# Designing a nanobody against a Novosphingobium DUF427 protein

The target is a DUF427 domain-containing protein from an unclassified Novosphingobium.

Target sequence: MRSSGFLTRPEYRIDLVPLPVVVQARTPSRLIAATRHALRLDEQNHEPVVYFPSASVDLTALVPMPGRTTHCPYKGDARYWALSEAPDVPVAWSYPQVYPEVAGIAGMIAFYAERIAVSL

Starting nanobody, numbered sequentially along the chain: QVQLQESGGGLVQAGGSLRLSCAASGRTELLGAMGWFRQAPGKEREFVAAIGLFTGKTKYVDSVKGRFTISRDNSKNTVYLEMNSLKPEDTAVYYCGAALFVTRKVNSVASVAYWGQGTQVTVSS

Predicted starting complex, target first:
């Protein structure tokens, strides 16, 4: 993995907050994920992001985008998925390996809110 | 479950000031924004002010801009409405409202997931 951004900015705040309720991710036609074990990732000066355990996600609805990767200095290298019916438009991401400060989201899946509705 | 408790309402003369408080308890980790709405006799409940709990961004209805200030103390799960230069037309029951953090818009009655019981504000001329 590349050098952690926390080495140069140890004060950068990311907090992981368990959500003790059912959380769902949906398209208009389809339930994509449901769990009682989601995490809310709070990153300083950002709106929160919900991460779902990978086991809670219906991977038959998704296709991987193997040529798409990005780097976050605080989380690691992201991998992406699209809906199977729209394979060129990313709707989800995951960090398979993460820095220790965010260990709890390793391999979990998050969704773009403008494309996948996340509800409590 | 989330419970909201308002306080600070009362009777004040025109031109005066009042501070409302709203404390949230219960599953407050579900909340993303809190705000104030008001309902005058014979009128529908209207948006007054809101604050985002993660970003601190504020919104106000035009009629209170420059006179009212919303603020938050996240350590106490509390938001405040500082009301200055009060007018008789500000007379209403003021309700605290809270929206879930997944809600995209927090300036309407429809976006509110939890309500307080309301506190009366009366501004005499």
């Amino acid at each position: 993995m590349r050098s952690s951004g926390f080495l140069t900015r140890p004060e950068y705040r990311i907090d992981l907050v368990p959500l003790p309720v059912v959380v769902q991710a949906r398209t208009p036609s389809r339930l994509i994920a449901a769990t009682r074990h989601a995490l809310r990732l709070d990153e300083q000066n950002h709106e929160p992001v919900v991460y779902f355990p990978s086991a809670s996600v219906d991977l038959t609805a998704l296709v991987p985008m193997p040529g798409r990767t990005t780097h976050c200095p605080y989380k690691g290298d992201a991998r992406y998925w699209a809906l199977s019916e729209a394979p060129d438009v990313p709707v989800a991401w995951s960090y398979p390996q993460v820095y220790p400060e965010v260990a709890g989201i390793a391999g979990m899946i998050a969704f773009y809110a403008e494309r996948i509705a996340v509800s409590l | 479950q989330v419970q909201l408790q308002e306080s600070g309402g009362g009777l004040v003369q025109a031109g005066g000031s009042l501070r409302l408080s709203c404390a949230a308890s219960g599953r407050t980790e579900l909340l993303g924004a809190m705000g104030w709405f008001r309902q005058a006799p014979g009128k529908e409940r209207e948006f007054v002010a809101a604050i985002g709990l993660f970003t601190g961004k504020t919104k106000y209805v035009d009629s209170v801009k420059g006179r009212f200030t919303i603020s938050r103390d996240n350590s106490k799960n509390t938001v405040y409405l500082e009301m200055n230069s009060l007018k008789p037309e500000d007379t209403a029951v003021y309700y605290c409202g809270a929206a879930l953090f997944v809600t995209r818009k927090v300036n309407s009655v429809a976006s509110v997931a939890y309500w307080g019981q309301g506190t009366q504000v009366t501004v005499s001329s």

All structures and effects on binding described here are computed, not measured.

## The binding loops and the face around target R40 and L120

The first variant, R27W+F54W+L100M, is predicted to bind far more weakly than the starting design. In that design, binder R27 in CDR1 grazes target P20 and V21, F54 in CDR2 rests against target R40, D42 and P48, and L100 in CDR3 meets target L120. The variant has no reliable modelled placement. The bulky tryptophans may be hard to accommodate, but no single substitution can be blamed.

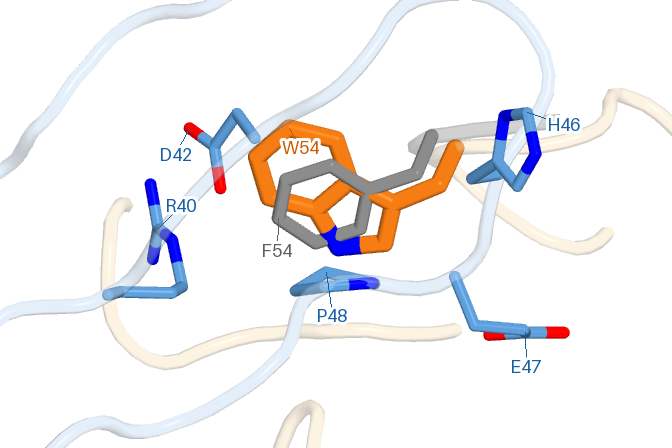
F54W beside target R40, D42, H46, E47 and P48, with the old side chain gray, the new one orange and target residues blue. The close-ups each come from a single predicted structure, whose polar contacts are dashed; the discussion ignores those that don't recur across predictions.

E29Q+V102Y is expected to hurt. In CDR1, Q29 keeps the backbone hydrogen bond to target R40 but gives up the glutamate's contact with target P20. In CDR3, Y102 reaches target S119 as well as L120, which the valine already touched, while binder F101 loses L120. The larger ring may gain its contact at its neighbour's expense.

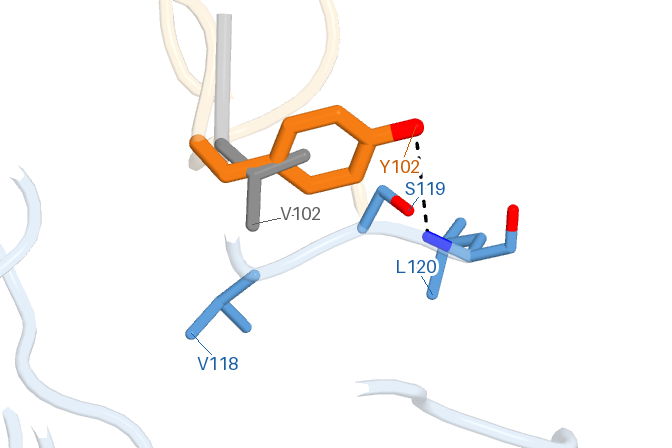
V102Y with target V118, S119 and L120.

With V102Y+R104Y, predicted binding is much weaker. The original V102 lies against target L120, and R104, further along CDR3, only brushes target A113 and E114. With both tyrosines, the model cannot settle on a complex. Y102 was compatible with one in the previous variant, so suspicion falls on Y104 or the pairing.

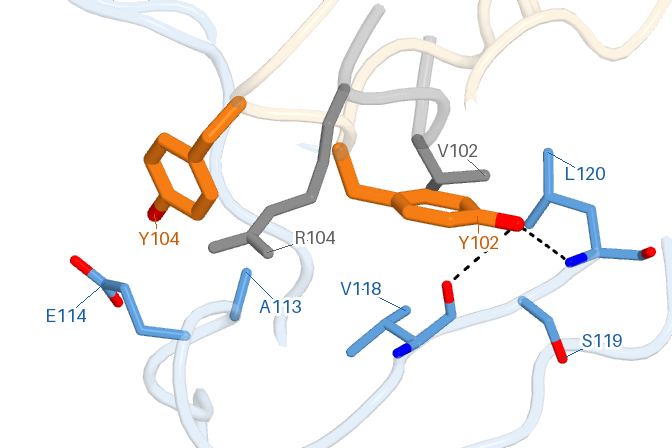
V102Y and R104Y with target A113, E114, V118, S119 and L120.

L30R+F101I is expected to hurt badly. Both substitutions alter hydrophobic contacts: binder L30 touches target V21 and L120, while F101 nestles among target L19, R40, P48, V50 and L120. No dependable binding geometry emerges. A charge may be unwelcome at 30, and the β-branched isoleucine may fit poorly where the ring sat.

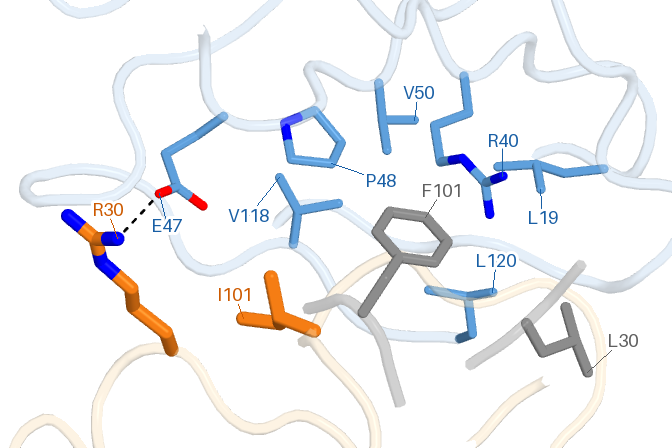
F101I and L30R with target L19, R40, E47, P48, V50, V118 and L120.

## CDR2 and the charged patch at target R40, D42 and E47

G52R+F54N+V102M is predicted to bind more tightly and becomes the current lead. Binder G52 had no steady contact, whereas R52 lies along target E47 and forms a salt bridge with it. N54 keeps the phenylalanine's contact with target P48 and now hydrogen bonds to R40 and D42. M102 touches target S119 as well as L120.

Nearby, binder E29 picks up target V17, L31 gains a backbone hydrogen bond to target R40, and T55 reaches target H46, although F101 loses L120. Giving charged target residues polar partners is a plausible source of the gain, but the three substitutions share the credit.

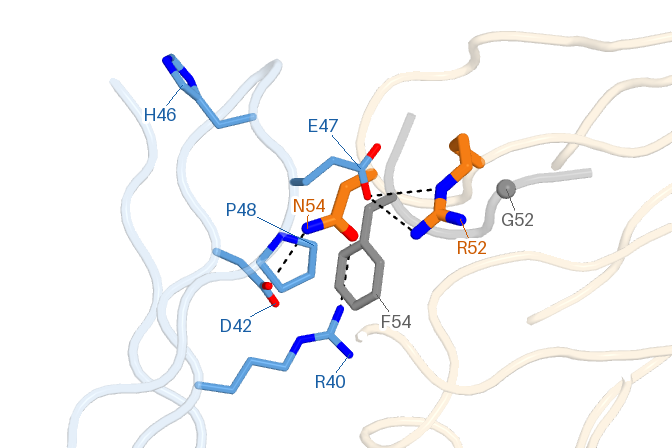
F54N and G52R with target R40, D42, H46, E47 and P48.

## CDR3 and target L19, P48 and L120

On this new background, F101L alone is predicted to weaken binding sharply. The binder's phenylalanine spans target L19, R40, P48 and V50, and with leucine there the nanobody has no trustworthy placement. In this setting, the smaller side chain probably supplies too little packing.

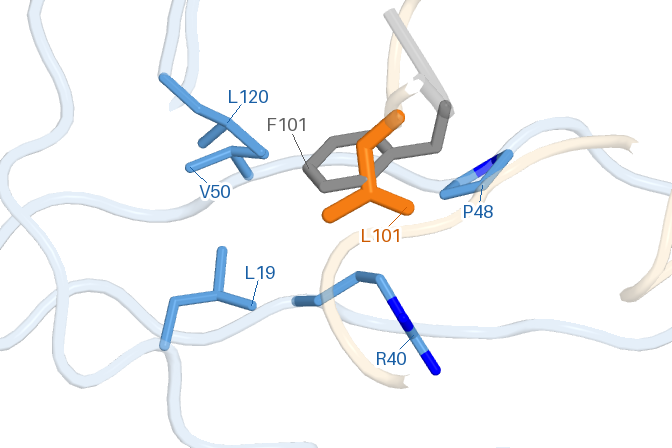
F101L with target L19, R40, P48, V50 and L120.

L30I+N54W+F101W is also expected to hurt considerably. Binder I30 leaves target L120 and only skims R40. W54 leans against target D42, E47 and P48 without the asparagine's hydrogen bonds to R40 and D42, and W101 exchanges target L19 for L120. Binder E29, L31 and L100 also lose their links to target V17, R40 and L120, respectively. The larger rings seem a poor trade for the polar bonds and surrounding fit.

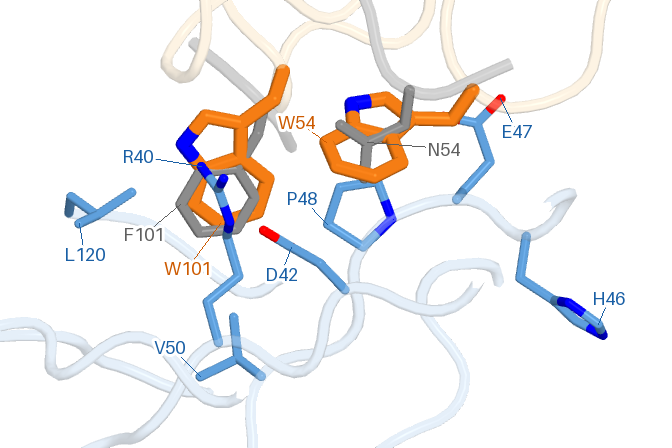
N54W and F101W with target R40, D42, H46, E47, P48, V50 and L120.

The single substitution L100D is expected to help, and it joins the current lead. The binder's aspartate touches target L120 just as the leucine did, with no new polar bond to explain the gain. The differences lie around it: binder L30 regains target V21, F101 regains L120, and M102 shifts from target S119 to V118. The shorter side chain may let the loops settle better.

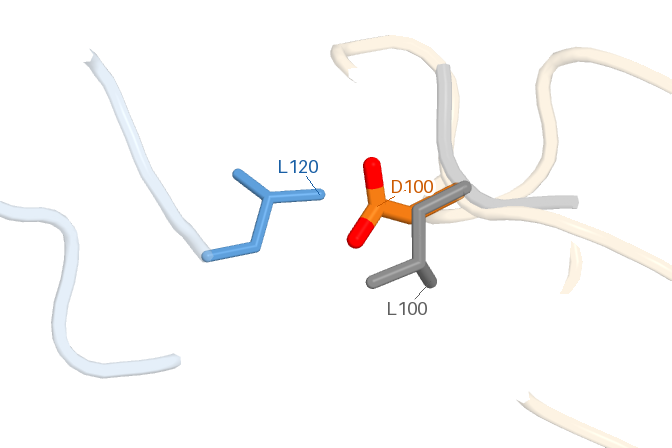
L100D beside target L120.

## CDR1 and CDR2 along target V17–V21 and R40–P48

R27H+L30F+N54E is predicted to bind much more weakly. In the current lead, binder R27 touches target V21, L30 sits against V21 and L120, and N54 hydrogen bonds to target R40 and D42. The variant yields no convincing complex. Glutamate at 54 could be repelled by D42, and phenylalanine could crowd the space at 30, though neither is tested alone.

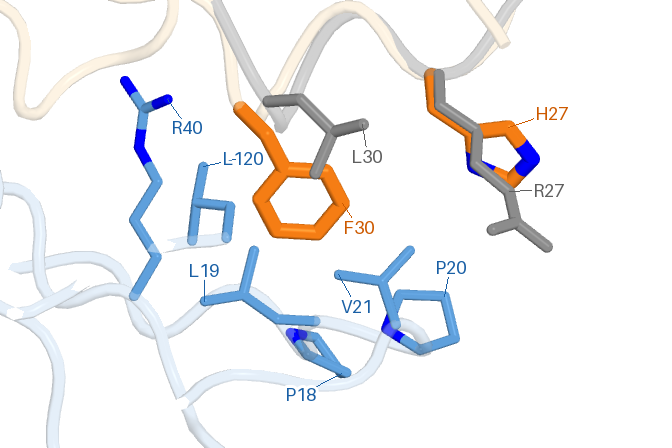
L30F and R27H, laid onto the earlier design's pose, with target P18, L19, P20, V21, R40 and L120.

A large loss of binding is predicted for L31G+R52K+T55H. Binder L31 provides a backbone hydrogen bond to target R40, R52 pairs with target E47, and T55 hydrogen bonds to E47 while touching H46. The model finds no consistent placement for the variant. Glycine may loosen CDR1 just as both partners of E47 are disturbed.

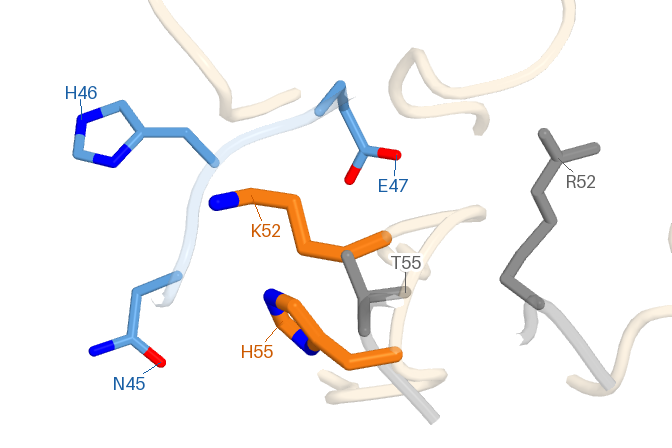
T55H and R52K with target N45, H46 and E47.

L31K by itself is expected to hurt severely, and it too leaves the complex undefined. The leucine's hydrogen bond to target R40 uses the binder's backbone, which lysine shares, so that contact alone does not explain the result. Leucine may hold the loop in shape, or lysine may bring a positive charge too near R40.

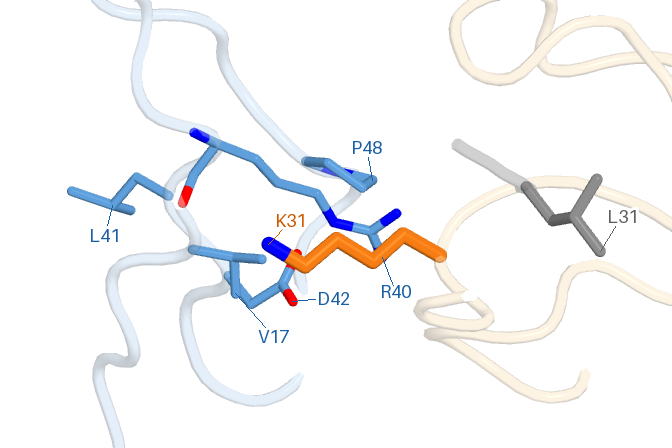
L31K, laid onto the earlier design's pose, with target V17, R40, L41, D42 and P48.

For R27H+E29Y+F101G, computed binding is far weaker. Binder R27 ordinarily meets target V21, E29 touches target V17 and bonds through its backbone to R40, and F101 covers target L19, R40, P48, V50 and L120. No credible arrangement survives. Deleting the side chain at 101 is the obvious suspect, although the CDR1 substitutions may contribute.

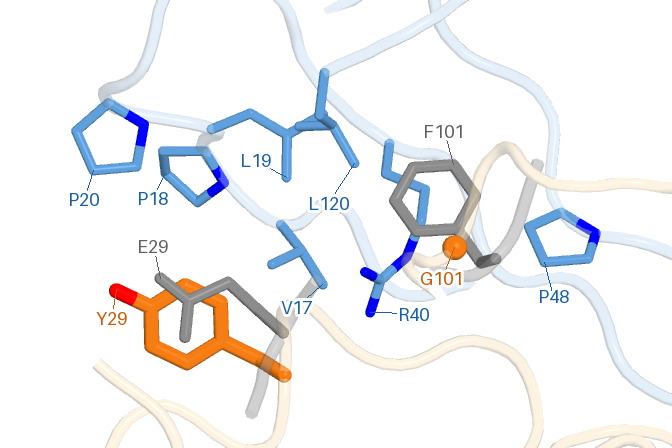
F101G and E29Y with target V17, P18, L19, P20, R40, P48 and L120.

R52K+T55Y is predicted to bind far more weakly. Binder K52 retains the salt bridge to target E47 but not the arginine's packing against it. Y55 still touches and hydrogen bonds to E47, but loses target H46. Meanwhile, binder N54 loses its hydrogen bond to target D42 and its contact with P48. Keeping the charge pair appears insufficient when the rest of CDR2 fits less well.

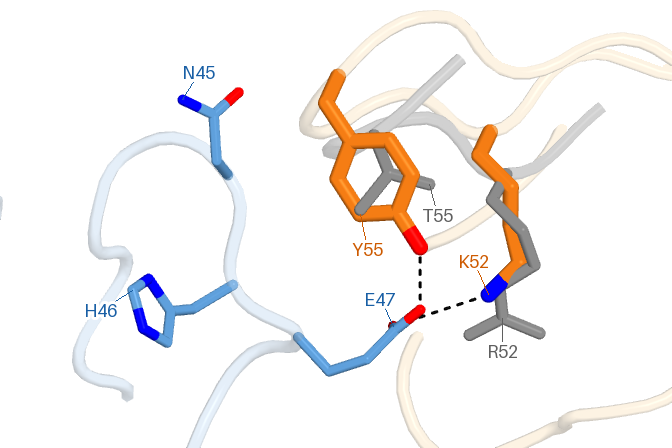
T55Y and R52K with target N45, H46 and E47.

## CDR3, CDR1 and the edges at target E114 and V17

R104K is expected to make little difference, and the current lead stays as it is. The binder's arginine only grazes target A113 and E114, and lysine only grazes E114. That fits a peripheral position where either positive side chain will do.

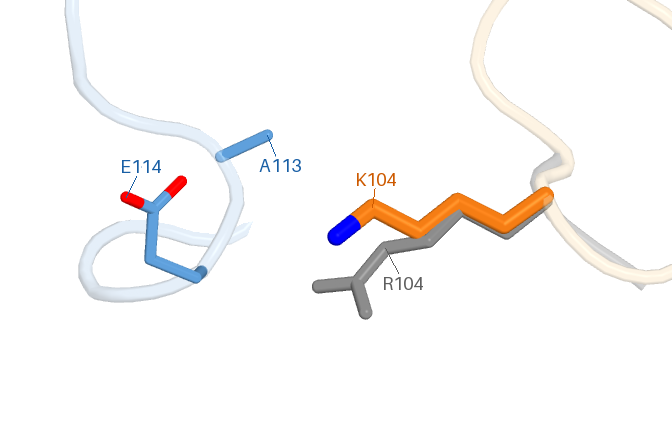
R104K with target A113 and E114.

E29V+F101L is predicted to bind more tightly and takes over as the current lead. Binder V29 keeps the contact with target V17 and the backbone hydrogen bond to R40, and adds target L19 and P20, a nonpolar stretch that suits valine. Binder R27 also reaches P20. L101 holds target L19, P48 and L120 but gives up R40 and V50.

F101L was strongly unfavorable earlier, in a design with E29 and L100. Its effect therefore seems to depend on context: V29, the inherited D100, or both may make the smaller side chain workable.

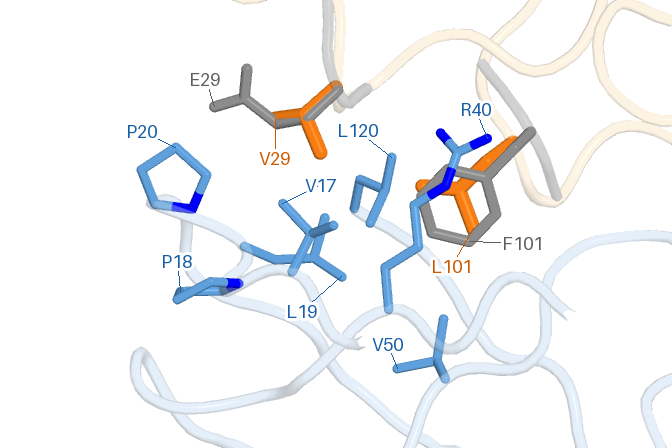
F101L and E29V with target V17, P18, L19, P20, R40, V50 and L120.

A99M+M102V+R104K is expected to help, and all three substitutions are kept. Binder position 99 has no steady target contact as either alanine or methionine, so any effect there is probably indirect. The restored V102 touches target V118, as the methionine did. R104 was by now barely reaching target E47 and P48, whereas K104 rests against target A113 and hydrogen bonds to its backbone. That bond is the visible gain, but R104K alone was neutral earlier, so it may depend on the surrounding changes.

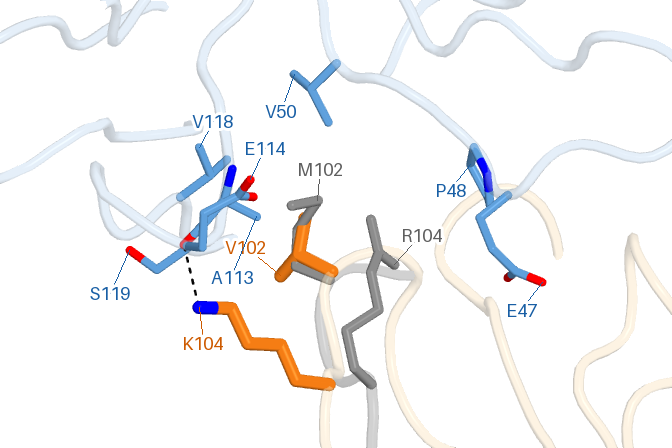
M102V and R104K with target E47, P48, V50, A113, E114, V118 and S119.

## The whole interface

This last variant is the best design overall. It carries E29V+G52R+F54N+A99M+L100D+F101L+R104K relative to the start and is predicted to bind far more tightly, with a confidently modelled interface.

Final nanobody: QVQLQESGGGLVQAGGSLRLSCAASGRTVLLGAMGWFRQAPGKEREFVAAIRLNTGKTKYVDSVKGRFTISRDNSKNTVYLEMNSLKPEDTAVYYCGAMDLVTKKVNSVASVAYWGQGTQVTVSS

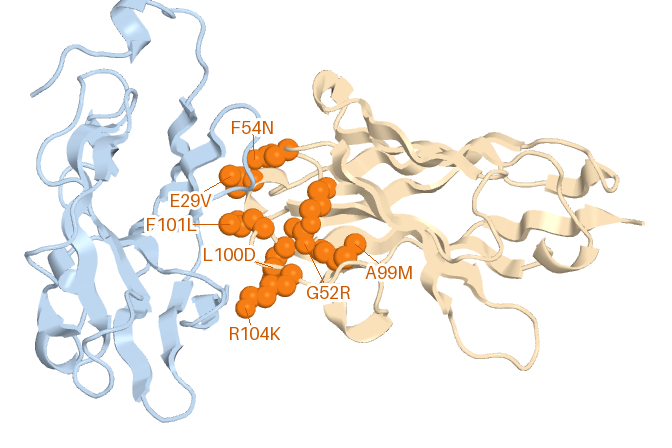
The final complex, with the target pale blue, the binder pale orange and side chains that differ from the start as orange spheres.

## What this target wants from a binder

The predictions favor polar partners for the target's charged patch. On the binder, that means arginine at 52 to pair with target E47, asparagine at 54 to hydrogen bond with target R40 and D42, and a compact threonine at 55 against target H46 and E47. The backbone at binder positions 29 and 31 also engages R40, with leucine preferred over lysine at 31.

On the nonpolar surface, they favor moderately sized hydrophobic side chains: binder V29 against target V17 and P20, L30 against V21 and L120, L101 among L19, R40, P48 and L120, and V102 against V118. Position 101 needs care, since leucine works there only in the later background with V29 and D100. Aspartate is preferred to leucine at binder position 100, and lysine at 104 can reach the backbone of target A113.

The predictions disfavor lysine at 31 and, less certainly because they came in combinations, glycine at 101, lysine at 52, replacements for L30, and new aromatic bulk in the binding loops. Even a conservative substitution is best judged alongside its neighbours.